Mutating a minibinder against a cupin barrel protein

The target is the Cupin 2 conserved barrel domain-containing protein from Tardibacter chloracetimidivorans.

Target sequence: MHRLVFRNDRIDVYSVRMNPGESSVYHRHRRDQLGIVLRSTRSLGQILGSQPQPNLSTRGAISYIPHSTIGALTHRVSTPFGREFWVIGIEFTQPGGPAATRAMAAPDQAVLDFPQGKITRVEIGPGSRQTVSGDLIVALTPGQLTIDREVRPLSLEEGAVKWIGGARARFTNPGRRPASLIVLTLADR

Starting binder: TLYDKIKKSKKAYKLFKKLYKKIGKKYGIDNEEFFAYKLDDIVFPDDPELQKLQEEYKKEVKKLK

Structure prediction before any mutation:
């Protein structure tokens, strides 16, 4: 259910996918993290030793949770309500600091700021392209990405994660519907 | 890395492989290095055998410092 999709000295990125009726193992979150929702669904979150609590996930919603400041969370997630659970998690190797607080961006909010950096949403019209720059790209929709100094485009599927390390890149939306990317830009060390 | 240190210890690596075999598939992890990173954060509230195995593993890893 947890798949590592990228790792470096700043972040660990994992894809959490669960079929309806599945439950995760109990696991502890100690590091500050982002969650990027890829599927609208209802789930149950259960803190160890507590009753399950309902949670509503909305596709494109982003959460920042500074576990290093507000406390670790030991929990599991269950998906009993007939839809898949899919979230891209990003854990920071460095804490945000003592002033870090929870933050959220609804799917229509373009920017989310937090101590380790910021998230920007990029919307690309049908048949259009747009230049992006930042450290990590998460594709909410398919498209092609051409990174500066690279000759060949990369095909990105829904949920694809690509580290571009501050490079400039061009995203091309060949589809008939609007495309959406999430771009993480890390703060300076 | 922690994984590199674990692999150099026969005892720690044996315990690690046993834990990976028992729970790596259930956690959905197909990468041993990522599992090494996450193992301390997996909790077994209803499995005393796995709790004991994890405790033994943690003791051996602590010796690697």

All structures and binding effects described here are computed, not measured.

The first mutant changes binder valine 43 to asparagine. This loop valine touches target Thr74 and makes a backbone hydrogen bond with target Tyr26. Predicted affinity falls, and the starting binder remains the working design. The mutant cannot be placed reliably on the target, perhaps because this spot prefers a small nonpolar side chain.

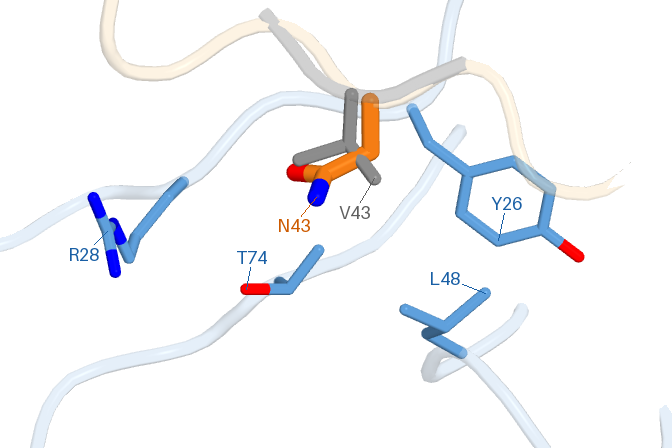
Valine 43 to asparagine near target Tyr26 and Thr74, with the old side chain gray, the new one orange and target residues blue. These views use one predicted model apiece and draw its polar contacts as dashes; the text goes by what most predictions agree on, which may be fewer bonds.

Next come tyrosine 27 to glutamate, isoleucine 29 to glutamine and tyrosine 37 to aspartate. Tyr27 rests against target His2 and Val25, Ile29 grazes His2, and Tyr37 lies against target Arg7. The predicted effect is positive, so this becomes the working design. Glu27 hydrogen-bonds to the Val25 backbone, Gln29 makes only glancing contact, and Asp37 forms a salt bridge with Arg7. That charge pairing is a plausible reason, though the mutations share the credit.

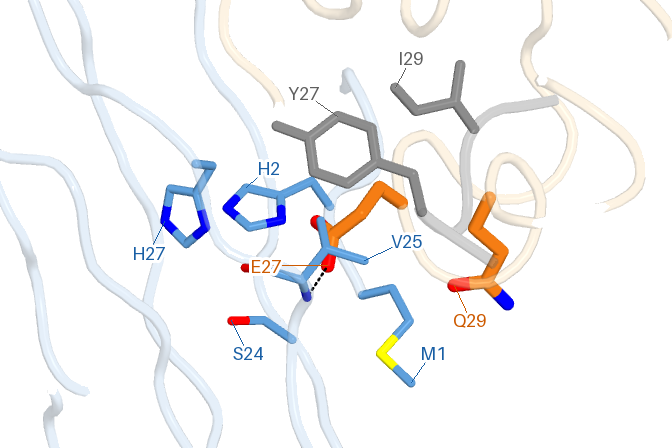
Tyrosine 27 to glutamate and isoleucine 29 to glutamine, near target Met1, His2 and Val25.

The third mutant combines glutamate 27 to alanine, aspartate 41 to asparagine and isoleucine 42 to lysine. Glu27 and Ile42 touch target Val25, while Asp41, in the binder's third helix, pairs with target Arg28 and Arg30. It is expected to be a much weaker binder and is dropped. Asn41 keeps hydrogen bonds but cannot form salt bridges, the binder shifts, and its Phe34 loses contact. Removing a negative charge beside the arginines may be part of the cost.

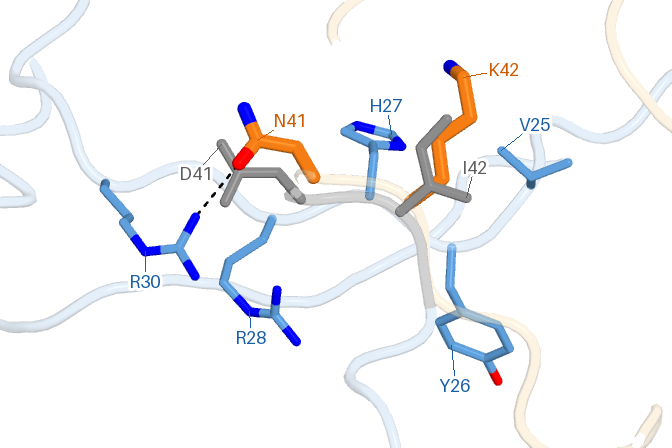
Aspartate 41 to asparagine and isoleucine 42 to lysine, near target Val25, Arg28 and Arg30.

Also in that helix, phenylalanine 34 goes to tyrosine and lysine 38 to arginine. Phe34 contacts target His2, Leu4 and Tyr14, and Lys38 pairs with target Glu91 but sits near the like-charged Arg31. This mutant is superior by the score, and both mutations carry forward. Tyr34 now meets Leu4 and Arg7, while Arg38 hydrogen-bonds to His2. Keeping a ring on Leu4 while easing charge repulsion could explain the gain.

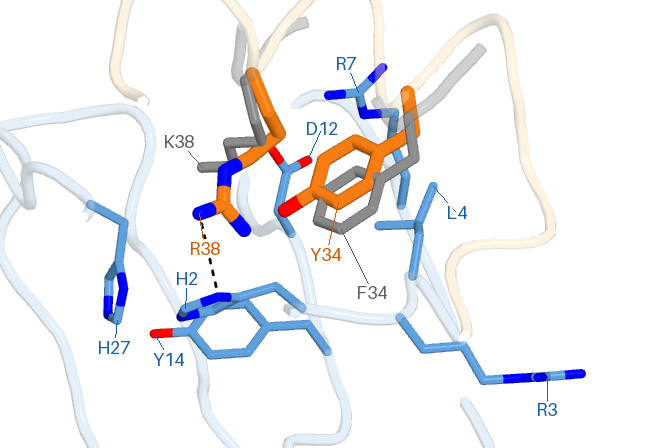
Phenylalanine 34 to tyrosine and lysine 38 to arginine, near target His2, Leu4, Arg7 and Tyr14.

Now glutamate 27 to alanine is paired with glutamine 29 to tyrosine. In the working design, Glu27 hydrogen-bonds to the backbone of target Met1 and Val25, and Gln29 to that of His2. The pair is expected to hurt and is not kept. Ala27 still touches Val25 and Tyr29 leans on His2, but the lost hydrogen bonds probably outweigh those contacts.

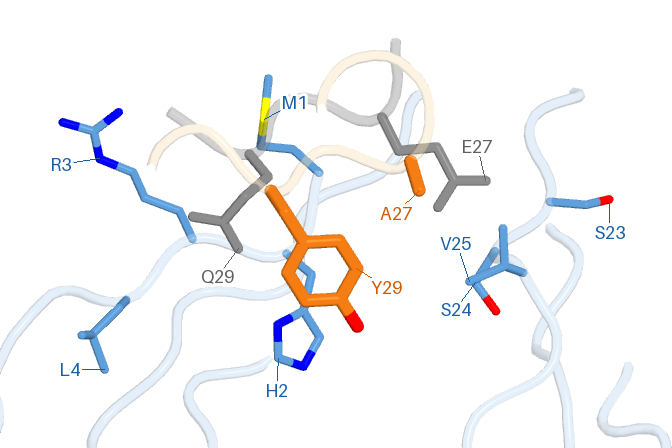
Glutamate 27 to alanine and glutamine 29 to tyrosine, near target Met1, His2 and Val25.

Valine 43 to glutamine alters the residue whose backbone bonds to target Tyr26. Predicted affinity falls sharply, leaving the working design unchanged. That bond survives, although binder Arg38 loses its hydrogen bond to target His2. The contacts hardly explain so large a drop, but valine's branched shape may hold the loop better than either amide does.

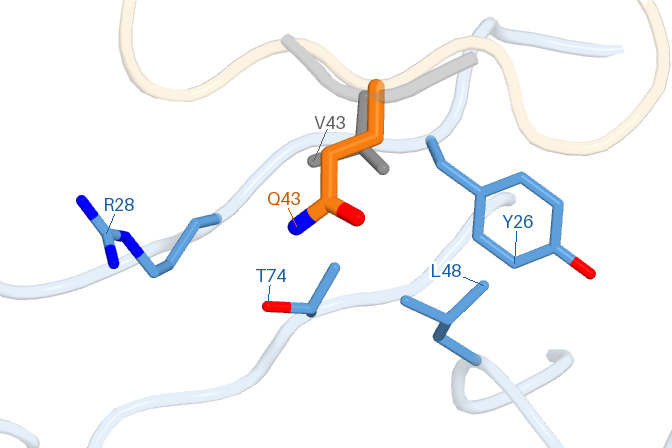
Valine 43 to glutamine, near target Tyr26 and Thr74.

The next mutation, glutamate 27 to tyrosine, restores the original residue where the glutamate contacts target Met1 and Val25. Predicted affinity rises, making this the working design. The ring sits against target His2, Val25 and His27, and neighboring binder Lys26 gains hydrogen bonds to the target backbone at His2 and Ser23. A broad aromatic side chain seems to seat this loop better, which suggests the earlier triple mutant owed its gain to position 29, 37 or both.

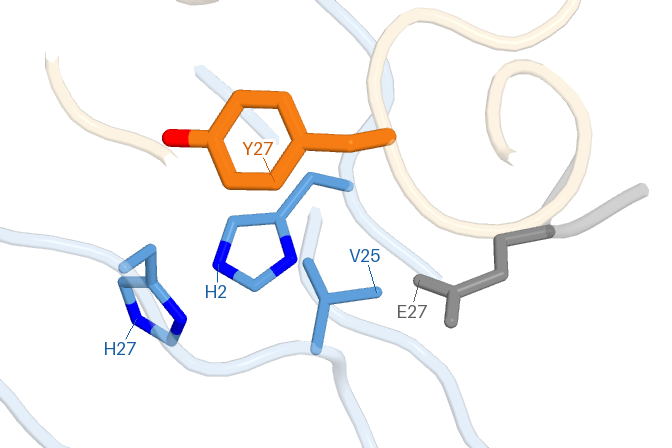
Glutamate 27 to tyrosine near target His2, Val25 and His27, with the old binder laid onto the new pose.

Lysine 26 to isoleucine, tyrosine 34 to glutamine and arginine 38 to aspartate come together. Lys26 touches target Met1 and Val25 besides making its new bonds, Tyr34 covers target Leu4, and Arg38 now bonds to the backbone of target Arg28. The predicted effect is strongly negative, and the mutant is discarded. No dependable binding mode emerges, possibly because several anchors change at once.

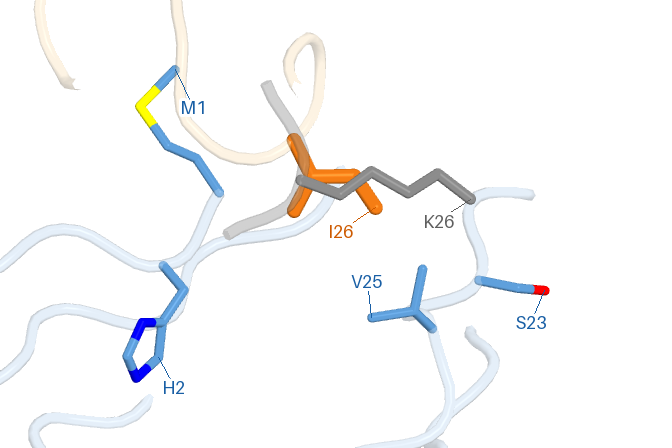
Lysine 26 to isoleucine, near target Met1, His2, Ser23 and Val25.

Aspartate 41 to glutamate lengthens the side chain that lies against target Arg28 and pairs with Arg30. Predicted affinity is about the same, so aspartate stays. Glu41 forms salt bridges with both arginines and keeps the backbone bond to Arg28. Charge apparently matters more here than length.

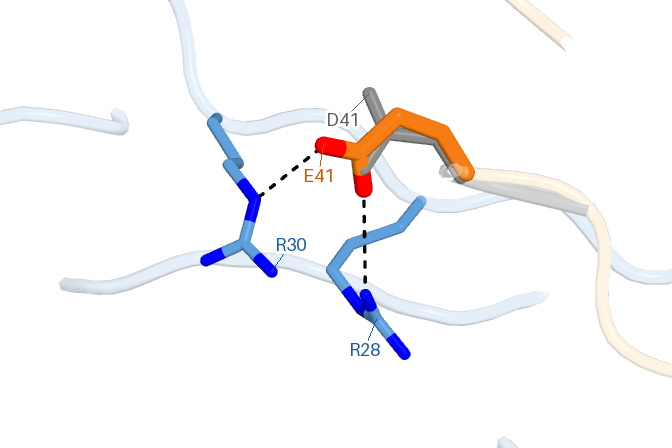
Aspartate 41 to glutamate, beside target Arg28 and Arg30.

Another mutant takes tyrosine 34 to isoleucine, at target Leu4, and aspartate 41 to glutamine, at target Arg28 and Arg30. By the score it is far inferior, and neither mutation is kept. Ile34 still reaches Leu4, but Gln41 retains only its backbone bond, and binder Lys26 lets go of target Met1 and His2. The missing ring, the missing charge or both could be responsible.

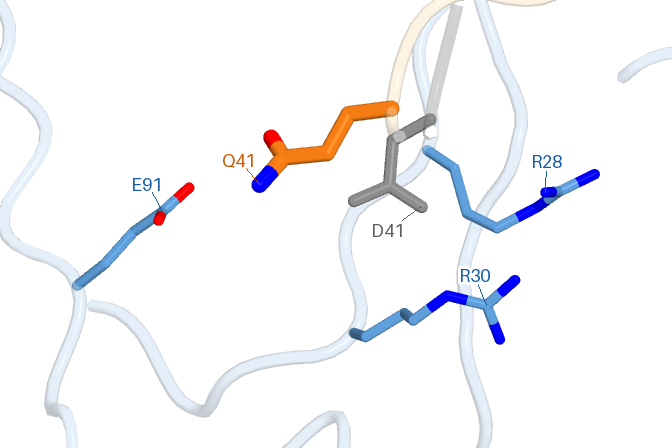
Aspartate 41 to glutamine, near target Arg28, Arg30 and Glu91.

Then lysine 26 goes to asparagine, aspartate 37 to histidine and arginine 38 to aspartate. Lys26 holds the target around Met1 and Ser23, Asp37 pairs with target Arg7, and Arg38 bonds to the target's Arg28 backbone. This set is expected to hurt badly and is left behind. Asn26 only brushes the target, His37 hydrogen-bonds to Arg7, and Asp38 turns to target Tyr14. These new bonds probably cannot replace the lysine's reach and the salt bridge.

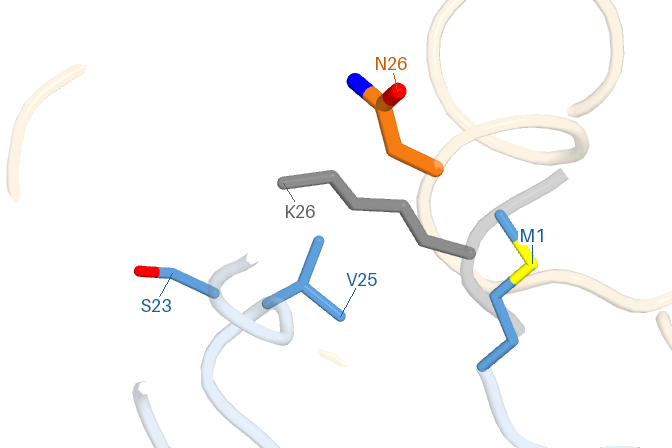
Lysine 26 to asparagine, near target Met1, Ser23 and Val25.

In the binder's loops, the mutations are asparagine 31 to isoleucine, isoleucine 42 to tryptophan and proline 45 to methionine. Asn31 skims target Leu4, Ile42 meets target Val25, and Pro45 rests on target Tyr26 and Leu48. Predicted affinity falls steeply, so the working design stands. The mutant's placement is too uncertain to read contacts from. Tryptophan may be too bulky, or the loop may need proline's rigidity.

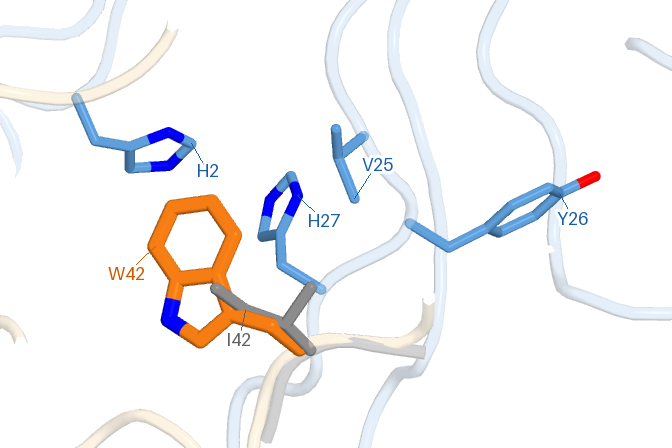
Isoleucine 42 to tryptophan, near target His2, Val25, Tyr26 and His27.

Tyrosine 27 to glutamate is next combined with asparagine 31 to leucine and tyrosine 34 to glutamate. Tyr27 contacts target His2, Val25 and His27, while Tyr34 touches target Leu4 and Asn31 just reaches it. A far weaker binder is expected, and it is set aside. The glutamates still touch Val25 and Leu4, but Leu31 finds no lasting partner and binder Lys26 loses its hydrogen bonds. Trading rings for charges at these nonpolar spots is the likely problem.

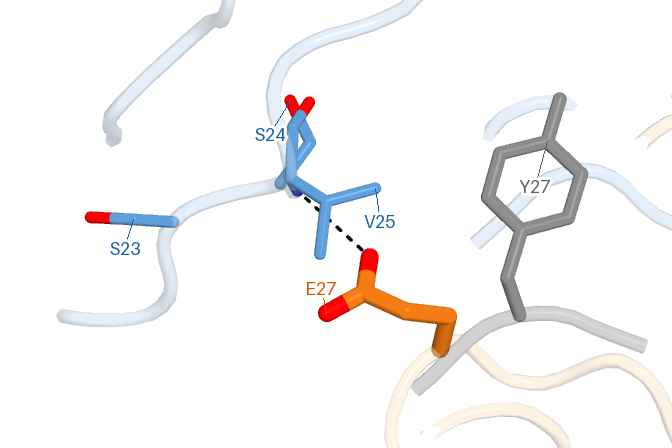
Tyrosine 27 to glutamate near target Ser23, Ser24 and Val25, with the old binder laid onto the new pose.

Tyrosine 34 to isoleucine is now made alone, at the contact with target Leu4. The predicted effect is large and negative, so tyrosine stays. Ile34 keeps that contact, yet binder Lys26 loses its hydrogen bonds and Arg38 moves near the like-charged target Arg7, while pairing with target Asp12. The ring may help position the whole binder. This mutation could also account for the earlier drop alongside Gln41.

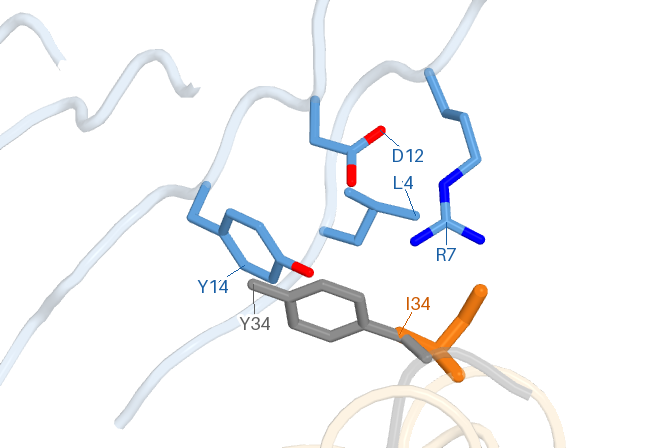
Tyrosine 34 to isoleucine, near target Leu4, Arg7, Asp12 and Tyr14.

Lysine 26 to arginine comes with tyrosine 27 to arginine and aspartate 41 to lysine. Lys26 and Tyr27 contact target His2 and Val25, and Asp41 pairs with target Arg30. Predicted affinity falls a long way, and the mutant is not adopted. It has no trustworthy docked structure, but repulsion between Lys41 and the target's arginines, plus the loss of the ring at 27, are reasonable suspects.

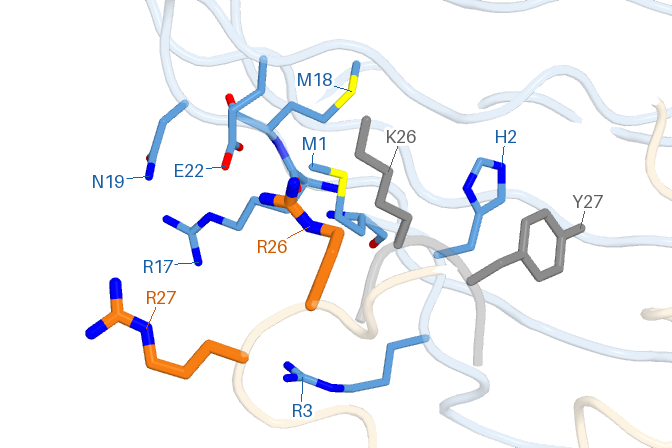
Lysine 26 to arginine and tyrosine 27 to arginine near target Met1, His2 and Arg3, with the mutant laid onto the earlier design's pose.

The best design overall is the one that restored Tyr27, carrying Gln29, Tyr34, Asp37 and Arg38. It is expected to be a much stronger binder than the start, and its interface is predicted with confidence.

Final binder: TLYDKIKKSKKAYKLFKKLYKKIGKKYGQDNEEYFADRLDDIVFPDDPELQKLQEEYKKEVKKLK

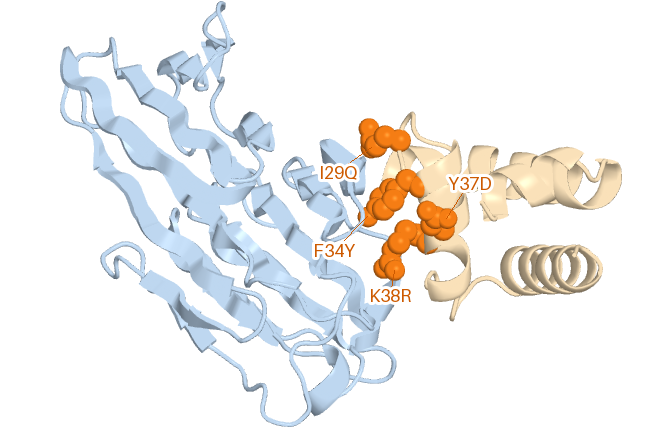
The final complex, with the target pale blue, the binder pale orange and side chains that differ from the start as orange spheres.

For this target, the predictions favor aromatic rings at binder position 27, against target His2, Val25 and His27, and at 34, against target Leu4. They favor acids facing the target's arginines: aspartate at 37 for Arg7, and aspartate or glutamate at 41 for Arg28 and Arg30. Binder Val43 is best kept, with its backbone bonded to target Tyr26. Binder Lys26, Arg38, Ile42 and Pro45 also carry the interface, though they were only mutated in combinations. Avoid amides at 43, isoleucine at 34 and glutamate at 27, and be wary of removing or reversing the charge at 41.